Shaping a minibinder for dihydroneopterin aldolase

The target is 7,8-dihydroneopterin aldolase from Selenomonadaceae, an enzyme of folate biosynthesis.

Target sequence: MAKVRIHNMMFYGFHGVYEYEREQGQKFYVDIEIETKDDRMAETDDVKDGVDPAAIYDIVKDVTENKRFQMLGALSAHIGDKLLAKYPHFRTVTARIRKPSVPISGPIDYVEVETTRVQG

The starting design is an 88-residue minibinder: DRDVERAARLSPRRAARIMRELQPKIIRRQSRPDGEFEPRLTEFVDSFELLAESGDLSPDTARRMLRYLVKLARRYGLLDDLRRLVRQ

Predicted complex (target, then binder):
């Protein structure tokens, strides 16, 4: 079993509960954490047995930029499900979404939502 | 629609300059000094410029952002200004 983490991917997306958020868009920051079923990549030294960060980036980019979700938990879960469907050797996928421009009346840095999806 | 399509045919850097030229005009026509809308307008324009300069701006994302800009230009009586900038 191996863990691979891709941190702080920035995308411009159109997600949010409010219509103006879905119309105007904003930056979102995504972390991905992948746990593989085994450590076969350590034995084969083959990218197909491990995690290709560029391929993961492209999938996350496509979902984050081209889908529209009201709830960030739904976006997070959808990313996880998409990655698990494409890569059977992934055991879990955790997606963390940070939204820095939140409609909250006090000072905060961002809101973060995280889901973990398990290969079924 | 046609205004969005024409603006979307511009290079991202040229579209970013148009947004930067319209931004202060939009701000002056808003009467909401502390509205969430104003801070997000500056962030919106900065984000477009950043994406354009880095080369990470997909055509679909650019079109969606430009649709919002055209909406603002229409709302604040700046559509003629926008059209002139696009034709330059």
């Amino acid at each position: 079993m191996a863990k691979v983490r891709i941190h702080n991917m920035m995308f411009y997306g159109f997600h949010g509960v409010y219509e103006y958020e879905r119309e105007q868009g904003q930056k979102f920051y995504v972390d991905i954490e992948i746990e593989t079923k085994d450590d076969r990549m350590a034995e084969t030294d083959d990218v197909k047995d491990g995690v290709d960060p560029a391929a993961i980036y492209d999938i996350v980019k496509d979902v984050t930029e081209n889908k529209r979700f009201q709830m960030l938990g739904a976006l997070s879960a959808h990313i996880g499900d998409k990655l698990l469907a494409k890569y059977p050797h992934f055991r879990t996928v955790t997606a963390r979404i940070r939204k820095p421009s939140v409609p909250i009346s006090g000072p905060i840095d961002y809101v973060e939502v995280e889901t973990t999806r398990v290969q079924g | 629609d046609r205004d969005v399509e024409r603006a979307a045919r511009l290079s991202p850097r040229r579209a970013a300059r148009i947004m930067r030229e319209l931004q202060p005009k939009i701000i002056r026509r808003q009467s909401r000094p502390d509205g969430e809308f104003e801070p997000r307008l500056t962030e919106f324009v900065d984000s477009f410029e950043l994406l354009a300069e880095s080369g990470d701006l997909s055509p679909d994302t650019a079109r969606r952002m430009l649709r919002y800009l055209v909406k603002l230009a229409r709302r604040y009586g700046l559509l003629d200004d926008l059209r002139r900038l696009v034709r330059q």

The site on the target combines a hydrophobic patch, made of Met10 and Tyr12 on a strand and Phe14 in a loop, with polar residues. These include Glu23, Gln24, Lys61, Glu65 and Asn66 in helices, Lys27 on a strand, and Arg68 and Ser101 in loops. The binder meets them with its third and fourth helices.

All structures and binding outcomes here are computed, and none has been measured. Each mutant is built on and compared with the baseline, meaning the best design so far.

The first mutant is R40S+L50V, both in helix 3. Arg40 hydrogen bonds to the target's Gln24 and rests against its Ser101, while Leu50 grazes its Lys27. The predicted outcome for engagement of the target is a loss. Ser40 hardly reaches Gln24, and the binder's Glu43 loses its hydrogen bond to Ser101. The shorter side chains may simply lack the reach.

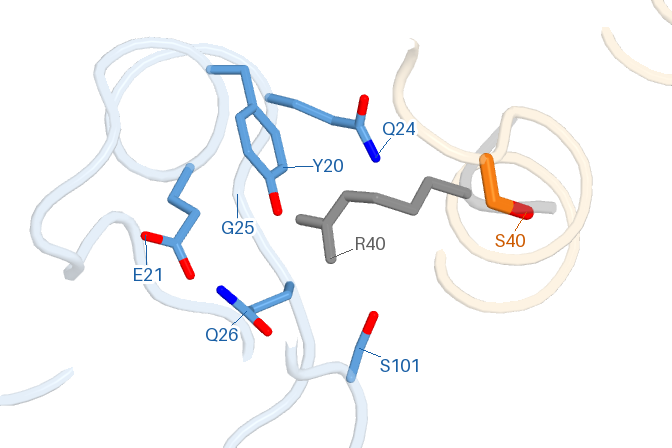
R40S near target Gln24 and Ser101, with the old side chain gray, the new one orange and target residues blue. Dashes in these pictures mark polar contacts in a single prediction; the text goes by what most predictions agree on, which may be fewer bonds.

F44Y+Y68I changes two rings that lie against target Gln24. Phe44 is in helix 3, and Tyr68, in helix 4, also hydrogen bonds to that glutamine and touches target Glu23. Think of this pair as a large downgrade to predicted binding. No reliable complex emerges, so neither the added hydroxyl nor the lost ring can be singled out.

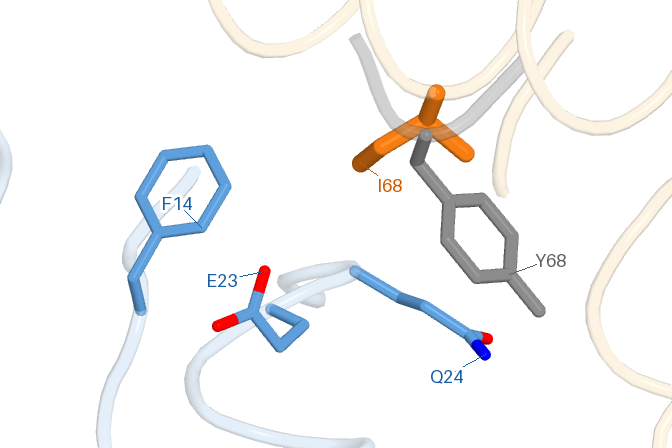
Y68I beside target Phe14, Glu23 and Gln24.

In helix 3, E36L+F44V replaces a glutamate with no lasting target contact and the ring against target Gln24. Put simply, the binder is expected to stick far less tightly. Its placement becomes uncertain, perhaps because valine cannot fill the space the ring leaves.

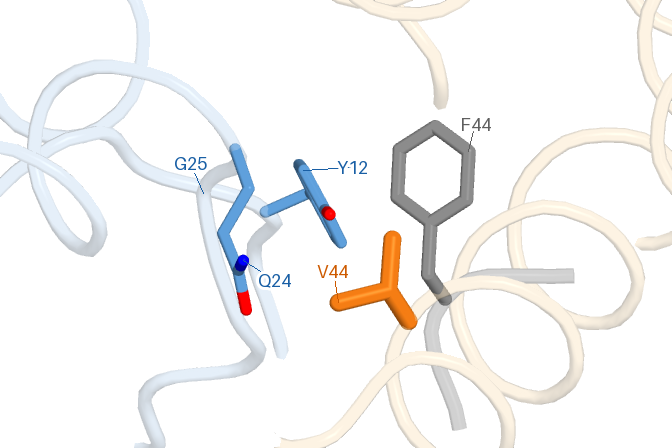
F44V with target Tyr12, Gln24 and Gly25.

T61V alters a helix 4 threonine that sits on the target's Tyr12 and Phe14. If it is introduced, the computed verdict for binding is a large improvement, and this becomes the baseline. Val61 keeps both aromatic contacts and adds target Glu65, which now also hydrogen bonds to the binder's Ser58. Valine has nearly threonine's shape, with a methyl in place of the hydroxyl, so it probably spares the cost of burying a polar group against the rings.

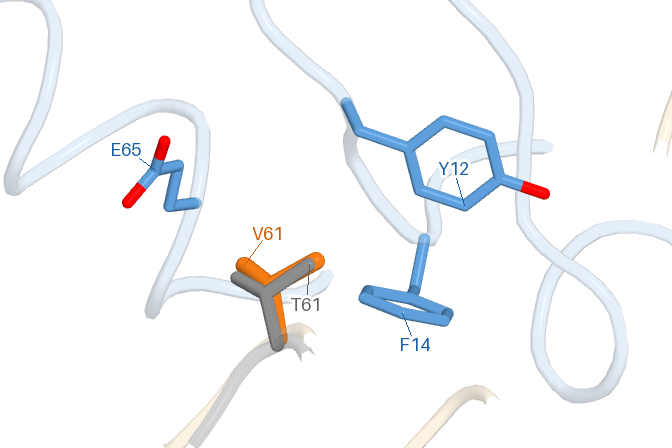
T61V among target Tyr12, Phe14 and Glu65.

L50R+S58N replaces Leu50, which brushes target Met10 and Lys27, and the loop serine bonded to target Glu65. Predicted binding deteriorates. Asn58 bonds to both Glu65 and Asn66 of the target, but the binder's Arg64 loses its bond to the Glu65 backbone. Arg50 also puts a positive charge near Lys27, a likely source of repulsion.

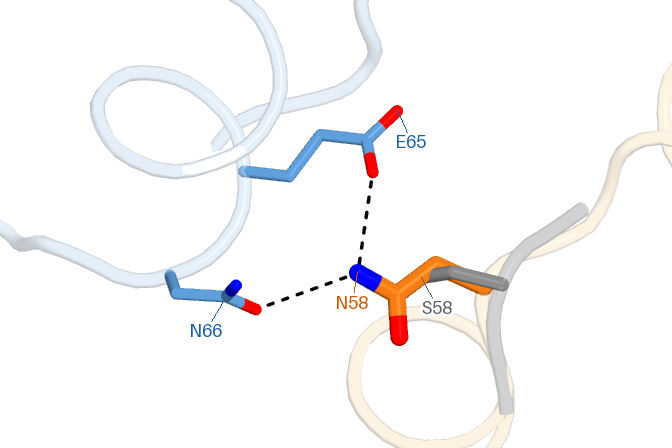
S58N next to target Glu65 and Asn66.

F44H changes only the ring resting on target Gln24. In the model, this mutant underperforms the baseline by a wide margin, with no dependable docking. Histidine is aromatic but smaller and more polar, which suggests that a ring alone is not enough here.

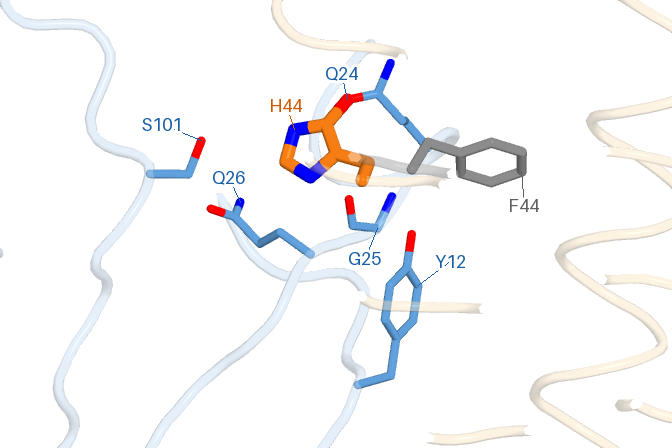
F44H with target Tyr12, Gln24 and Ser101.

Next is R40H+Y68Q. In this baseline, Arg40 touches target Ser101 and bonds to the backbone of target Val102, while Tyr68 lies across target Glu23 and Gln24. The computed outcome for engagement is a heavy loss. The binder has no well-defined position, and either arginine's reach or tyrosine's broad face could be what is missing.

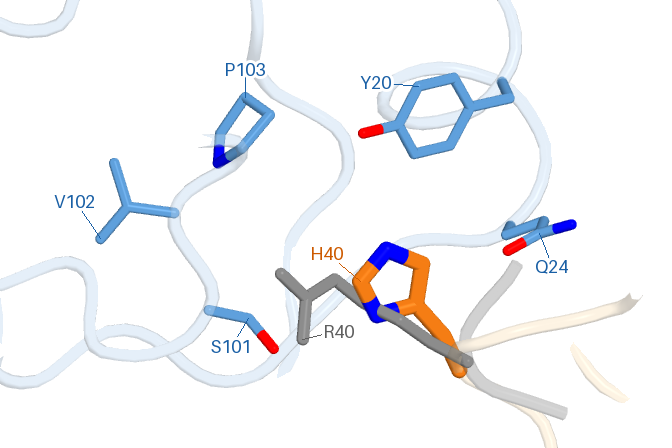
R40H near target Gln24, Ser101 and Val102.

F44R+S58D puts charges in place of the ring on target Gln24 and the serine bonded to target Glu65. This counts as a major downgrade to modelled binding, and leaves no trustworthy complex to inspect. Arginine may be too polar for position 44, and aspartate could repel Glu65.

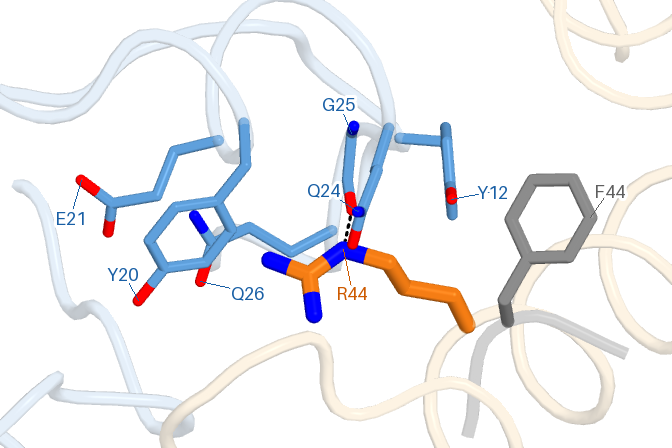
F44R with target Tyr12, Tyr20 and Gln24.

R64A trims a helix 4 arginine that leans on target Phe14, bonds to the backbone of target Glu65 and sits near target Arg68. In short, the binder is predicted to stick about as before, and the baseline stays. Ala64 still touches Phe14. Losing the hydrogen bond may be offset by removing repulsion between the two arginines.

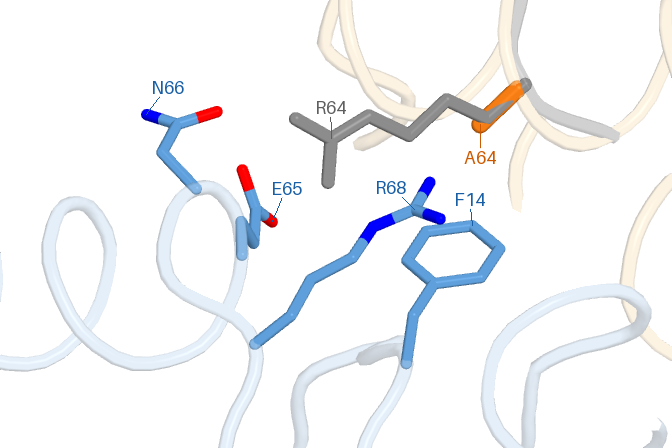
R64A beside target Phe14, Glu65 and Arg68.

P39Y+Y68H replaces a helix 3 proline that skims target Gln24 and the tyrosine bonded to that same residue. With both introduced, the predicted verdict is essentially no change, and neither is kept. His68 still lies against Gln24, and Tyr39 just reaches target Ser101. The binder's Arg40 gains contact with target Tyr20 and a backbone hydrogen bond to Gln24, while its Glu43 loses the bond to Ser101. A smaller ring may suffice at 68, or gains and losses may cancel.

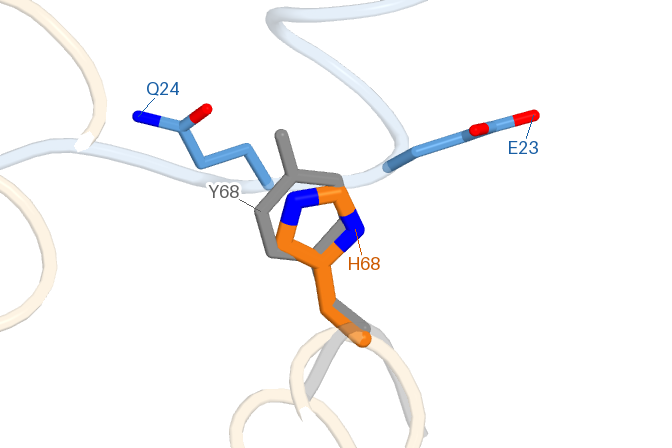
Y68H with target Glu23 and Gln24.

F44Q+Y68Q turns both rings on target Gln24 into glutamines. Computed binding deteriorates sharply, and the binder finds no convincing seat. Flexible amides can hydrogen bond, but they probably cannot replace the broad packing surface of the rings.

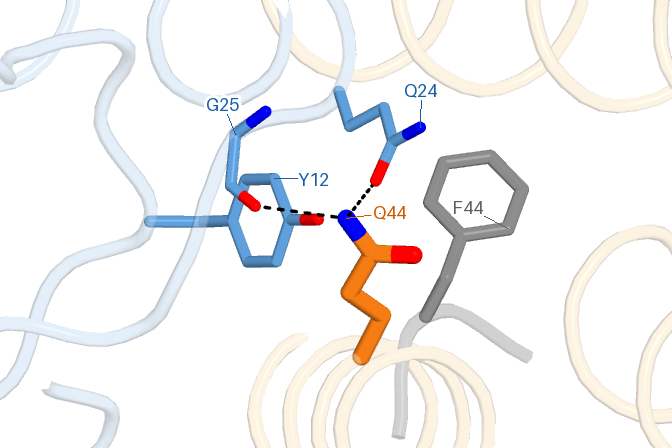
F44Q near target Tyr12, Gln24 and Gly25.

E43L+F44L changes neighbors in helix 3, the glutamate bonded to target Ser101 and the phenylalanine on target Gln24. The mutant is predicted to underperform the baseline badly, and its bound arrangement is unresolved. Hydrophobicity alone may not be enough at 44, though removing the glutamate could also contribute.

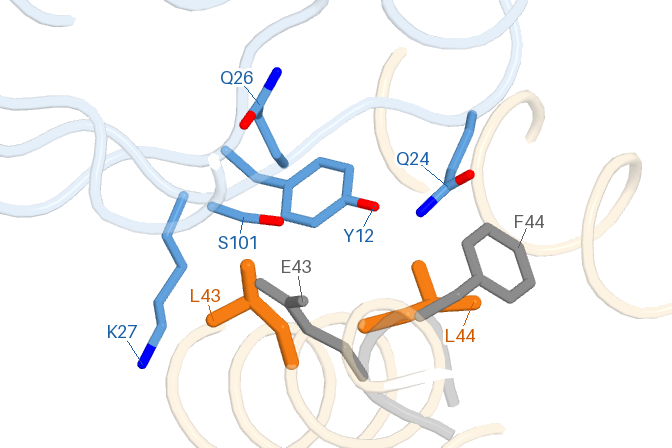
E43L+F44L with target Tyr12, Gln24 and Ser101.

S31R+L50E replaces a loop serine that has no regular target contact and the leucine at the edge of target Met10 and Lys27. The predicted outcome for engagement is an improvement, and both join the baseline. Glu50 forms a salt bridge with Lys27. In helix 4, Arg64 gains packing and a hydrogen bond to the backbone at target Asn66, and Met65 reaches target Phe14. Arg31 finds no steady partner, so the new charge pair is the likelier cause, consistent with the poorer result for the mutant carrying Arg50.

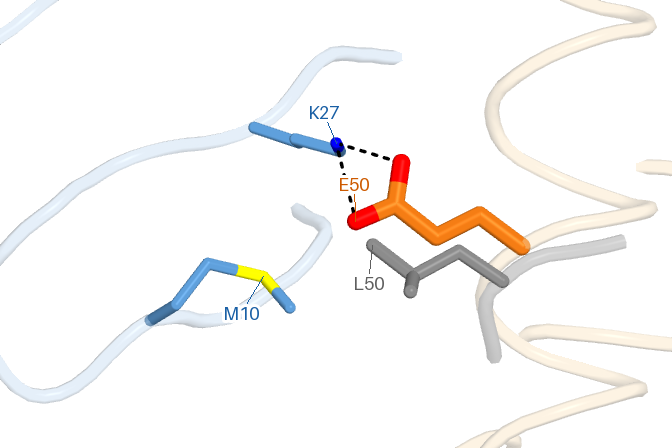
L50E beside target Met10 and Lys27.

V61S swaps out the valine nestled against target Tyr12, Phe14 and Glu65. Think of it as a steep downgrade to expected binding. Ser61 retains only Phe14, and the binder also loses Leu51's contact with target Met10 and the hydrogen bonds from Ser58 to Glu65 and from Arg64 to target Asn66. Like threonine, serine brings a hydroxyl to a spot that seems to prefer carbon, and it fills less space.

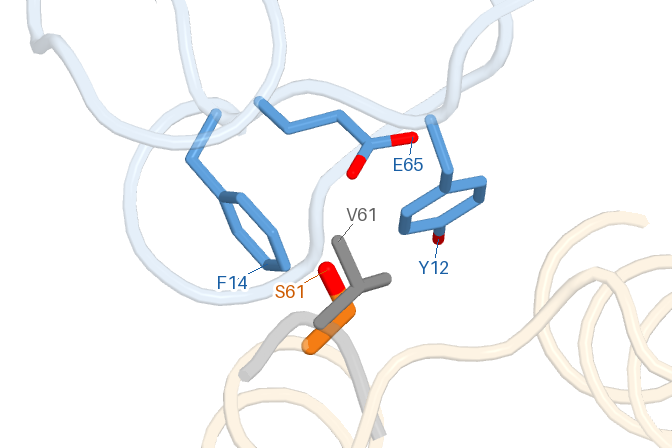
V61S among target Tyr12, Phe14 and Glu65.

P39R+D56L changes two marginal contacts, Pro39 by target Gln24 and the loop residue Asp56 by target Lys61. Put simply, the pair makes the binder stick more tightly in the model, and both are carried forward. Arg39 has no stable contact, while Leu56 lightly brushes target Met10, Tyr57, Lys61 and Glu65. The binder's Arg40 trades target Ser101 for Tyr20 and a backbone hydrogen bond to Gln24, and its Arg64 loses the bond to target Asn66. These mixed shifts do not clearly explain the gain.

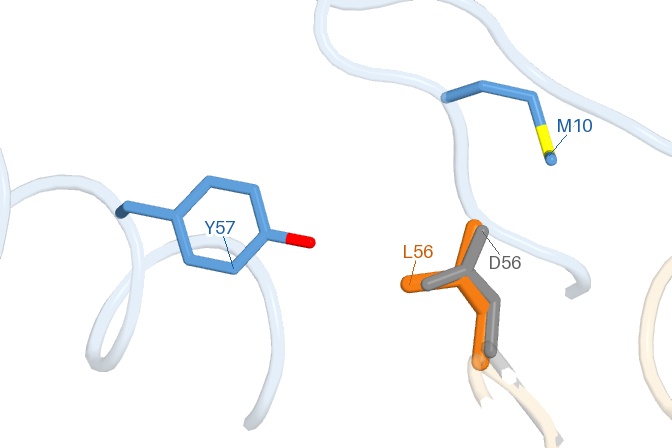
D56L near target Met10 and Tyr57.

L56Q+D60N replaces that lightly engaged leucine and a helix 4 aspartate that grazes target Asn66. Predicted binding remains comparable, so the baseline stands. Both new residues stay peripheral, and the binder's Ser58 gains a hydrogen bond to target Lys61. Position 56 apparently need not be hydrophobic.

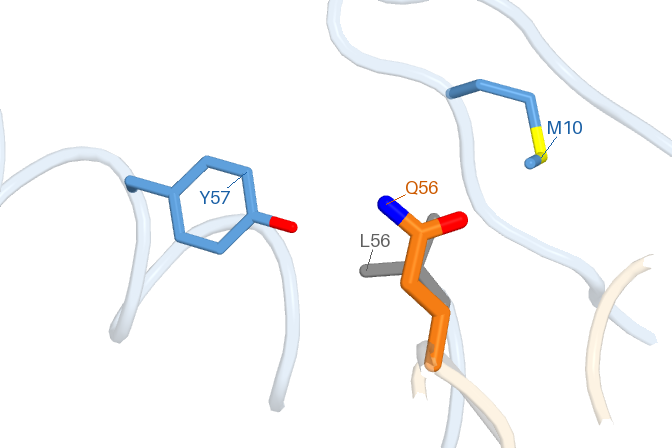
L56Q with target Met10 and Tyr57.

S58Y+K71W puts large rings in place of the serine bonded to target Glu65 and a helix 4 lysine salt-bridged to target Glu23. This binder falls far short of the baseline in computed binding. Tyr58 leans on target Lys61, and Trp71 finds no lasting contact. Two polar links are gone, and the added bulk seems not to repay them.

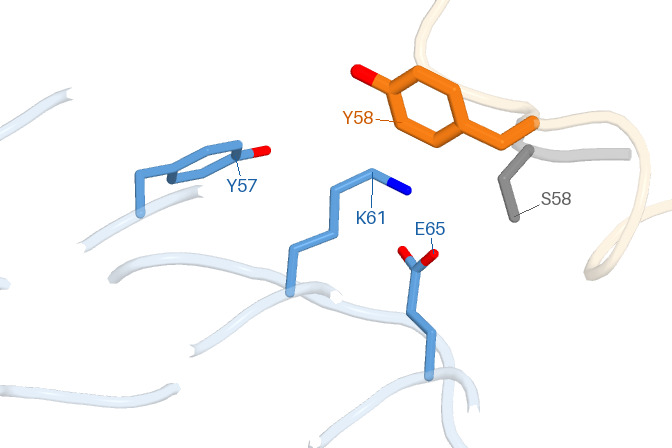
S58Y beside target Tyr57, Lys61 and Glu65.

E50W+V61Y replaces the glutamate paired with target Lys27 and the valine on target Tyr12, Phe14 and Glu65. The modelled outcome for engagement is a severe loss, with no credible docked structure. Tyrosine may be too large for valine's niche, and tryptophan cannot form the salt bridge.

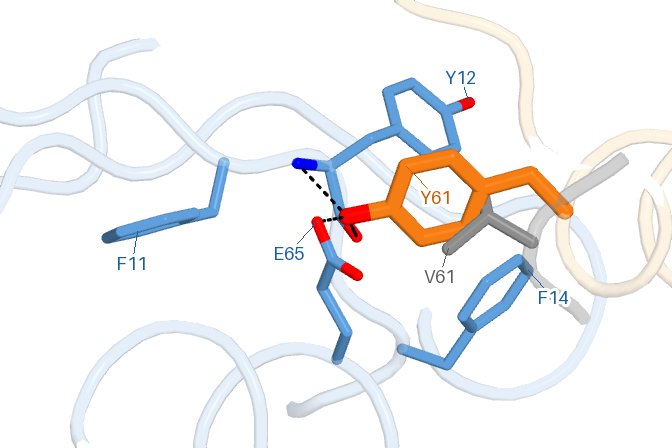
V61Y among target Tyr12, Phe14 and Glu65.

E50Y+Y68T changes the same glutamate, partner of target Lys27, and the tyrosine across target Glu23 and Gln24. Consider it a downgrade to predicted binding. Tyr50 rests on target Met10, while Thr68 touches Gln24 and bonds to the Glu23 backbone. These contacts apparently do not make up for the salt bridge and the ring at 68.

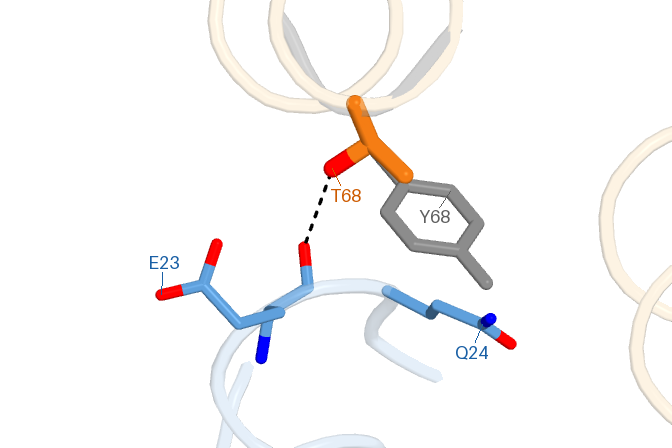
Y68T next to target Glu23 and Gln24.

The best design overall carries S31R+P39R+L50E+D56L+T61V. Its interface is confidently modelled, and its predicted binding is far better than that of the starting design.

Final sequence: DRDVERAARLSPRRAARIMRELQPKIIRRQRRPDGEFERRLTEFVDSFEELAESGLLSPDVARRMLRYLVKLARRYGLLDDLRRLVRQ

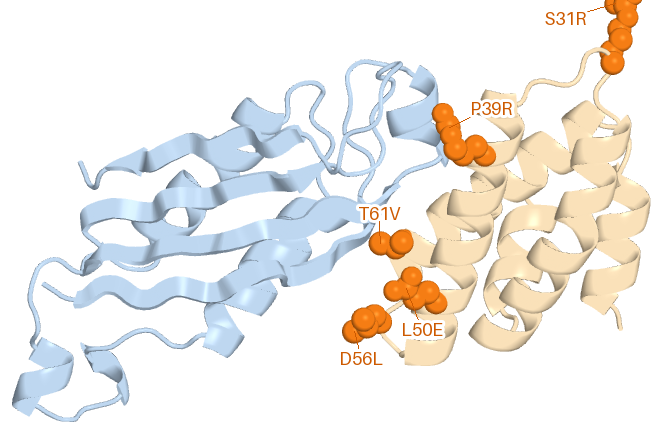
The final complex, with the target pale blue, the binder pale orange and side chains that differ from the start as orange spheres.

For this target, the predictions favor a binder that covers the hydrophobic patch and pairs with the polar residues around it. Binder position 61 does best with a compact nonpolar side chain, valine, against target Tyr12 and Phe14, with the binder's Ser47, Leu51 and Met65 also lying on Tyr12. Against target Gln24, they favor phenylalanine at 44, since every mutant lacking it fares far worse, and probably a ring at 68, though that position only changes alongside others.

Around this core, the favored design pairs Glu50 with target Lys27, Lys71 with target Glu23 and Ser58 with target Glu65, and keeps Arg40 by target Tyr20 and Gln24. The evidence for each comes from paired replacements. Binder positions 39, 56, 60 and 64 look more forgiving. The predictions argue against a positive charge facing Lys27, a small polar or very bulky residue at 61, and large aromatics in place of the salt bridges.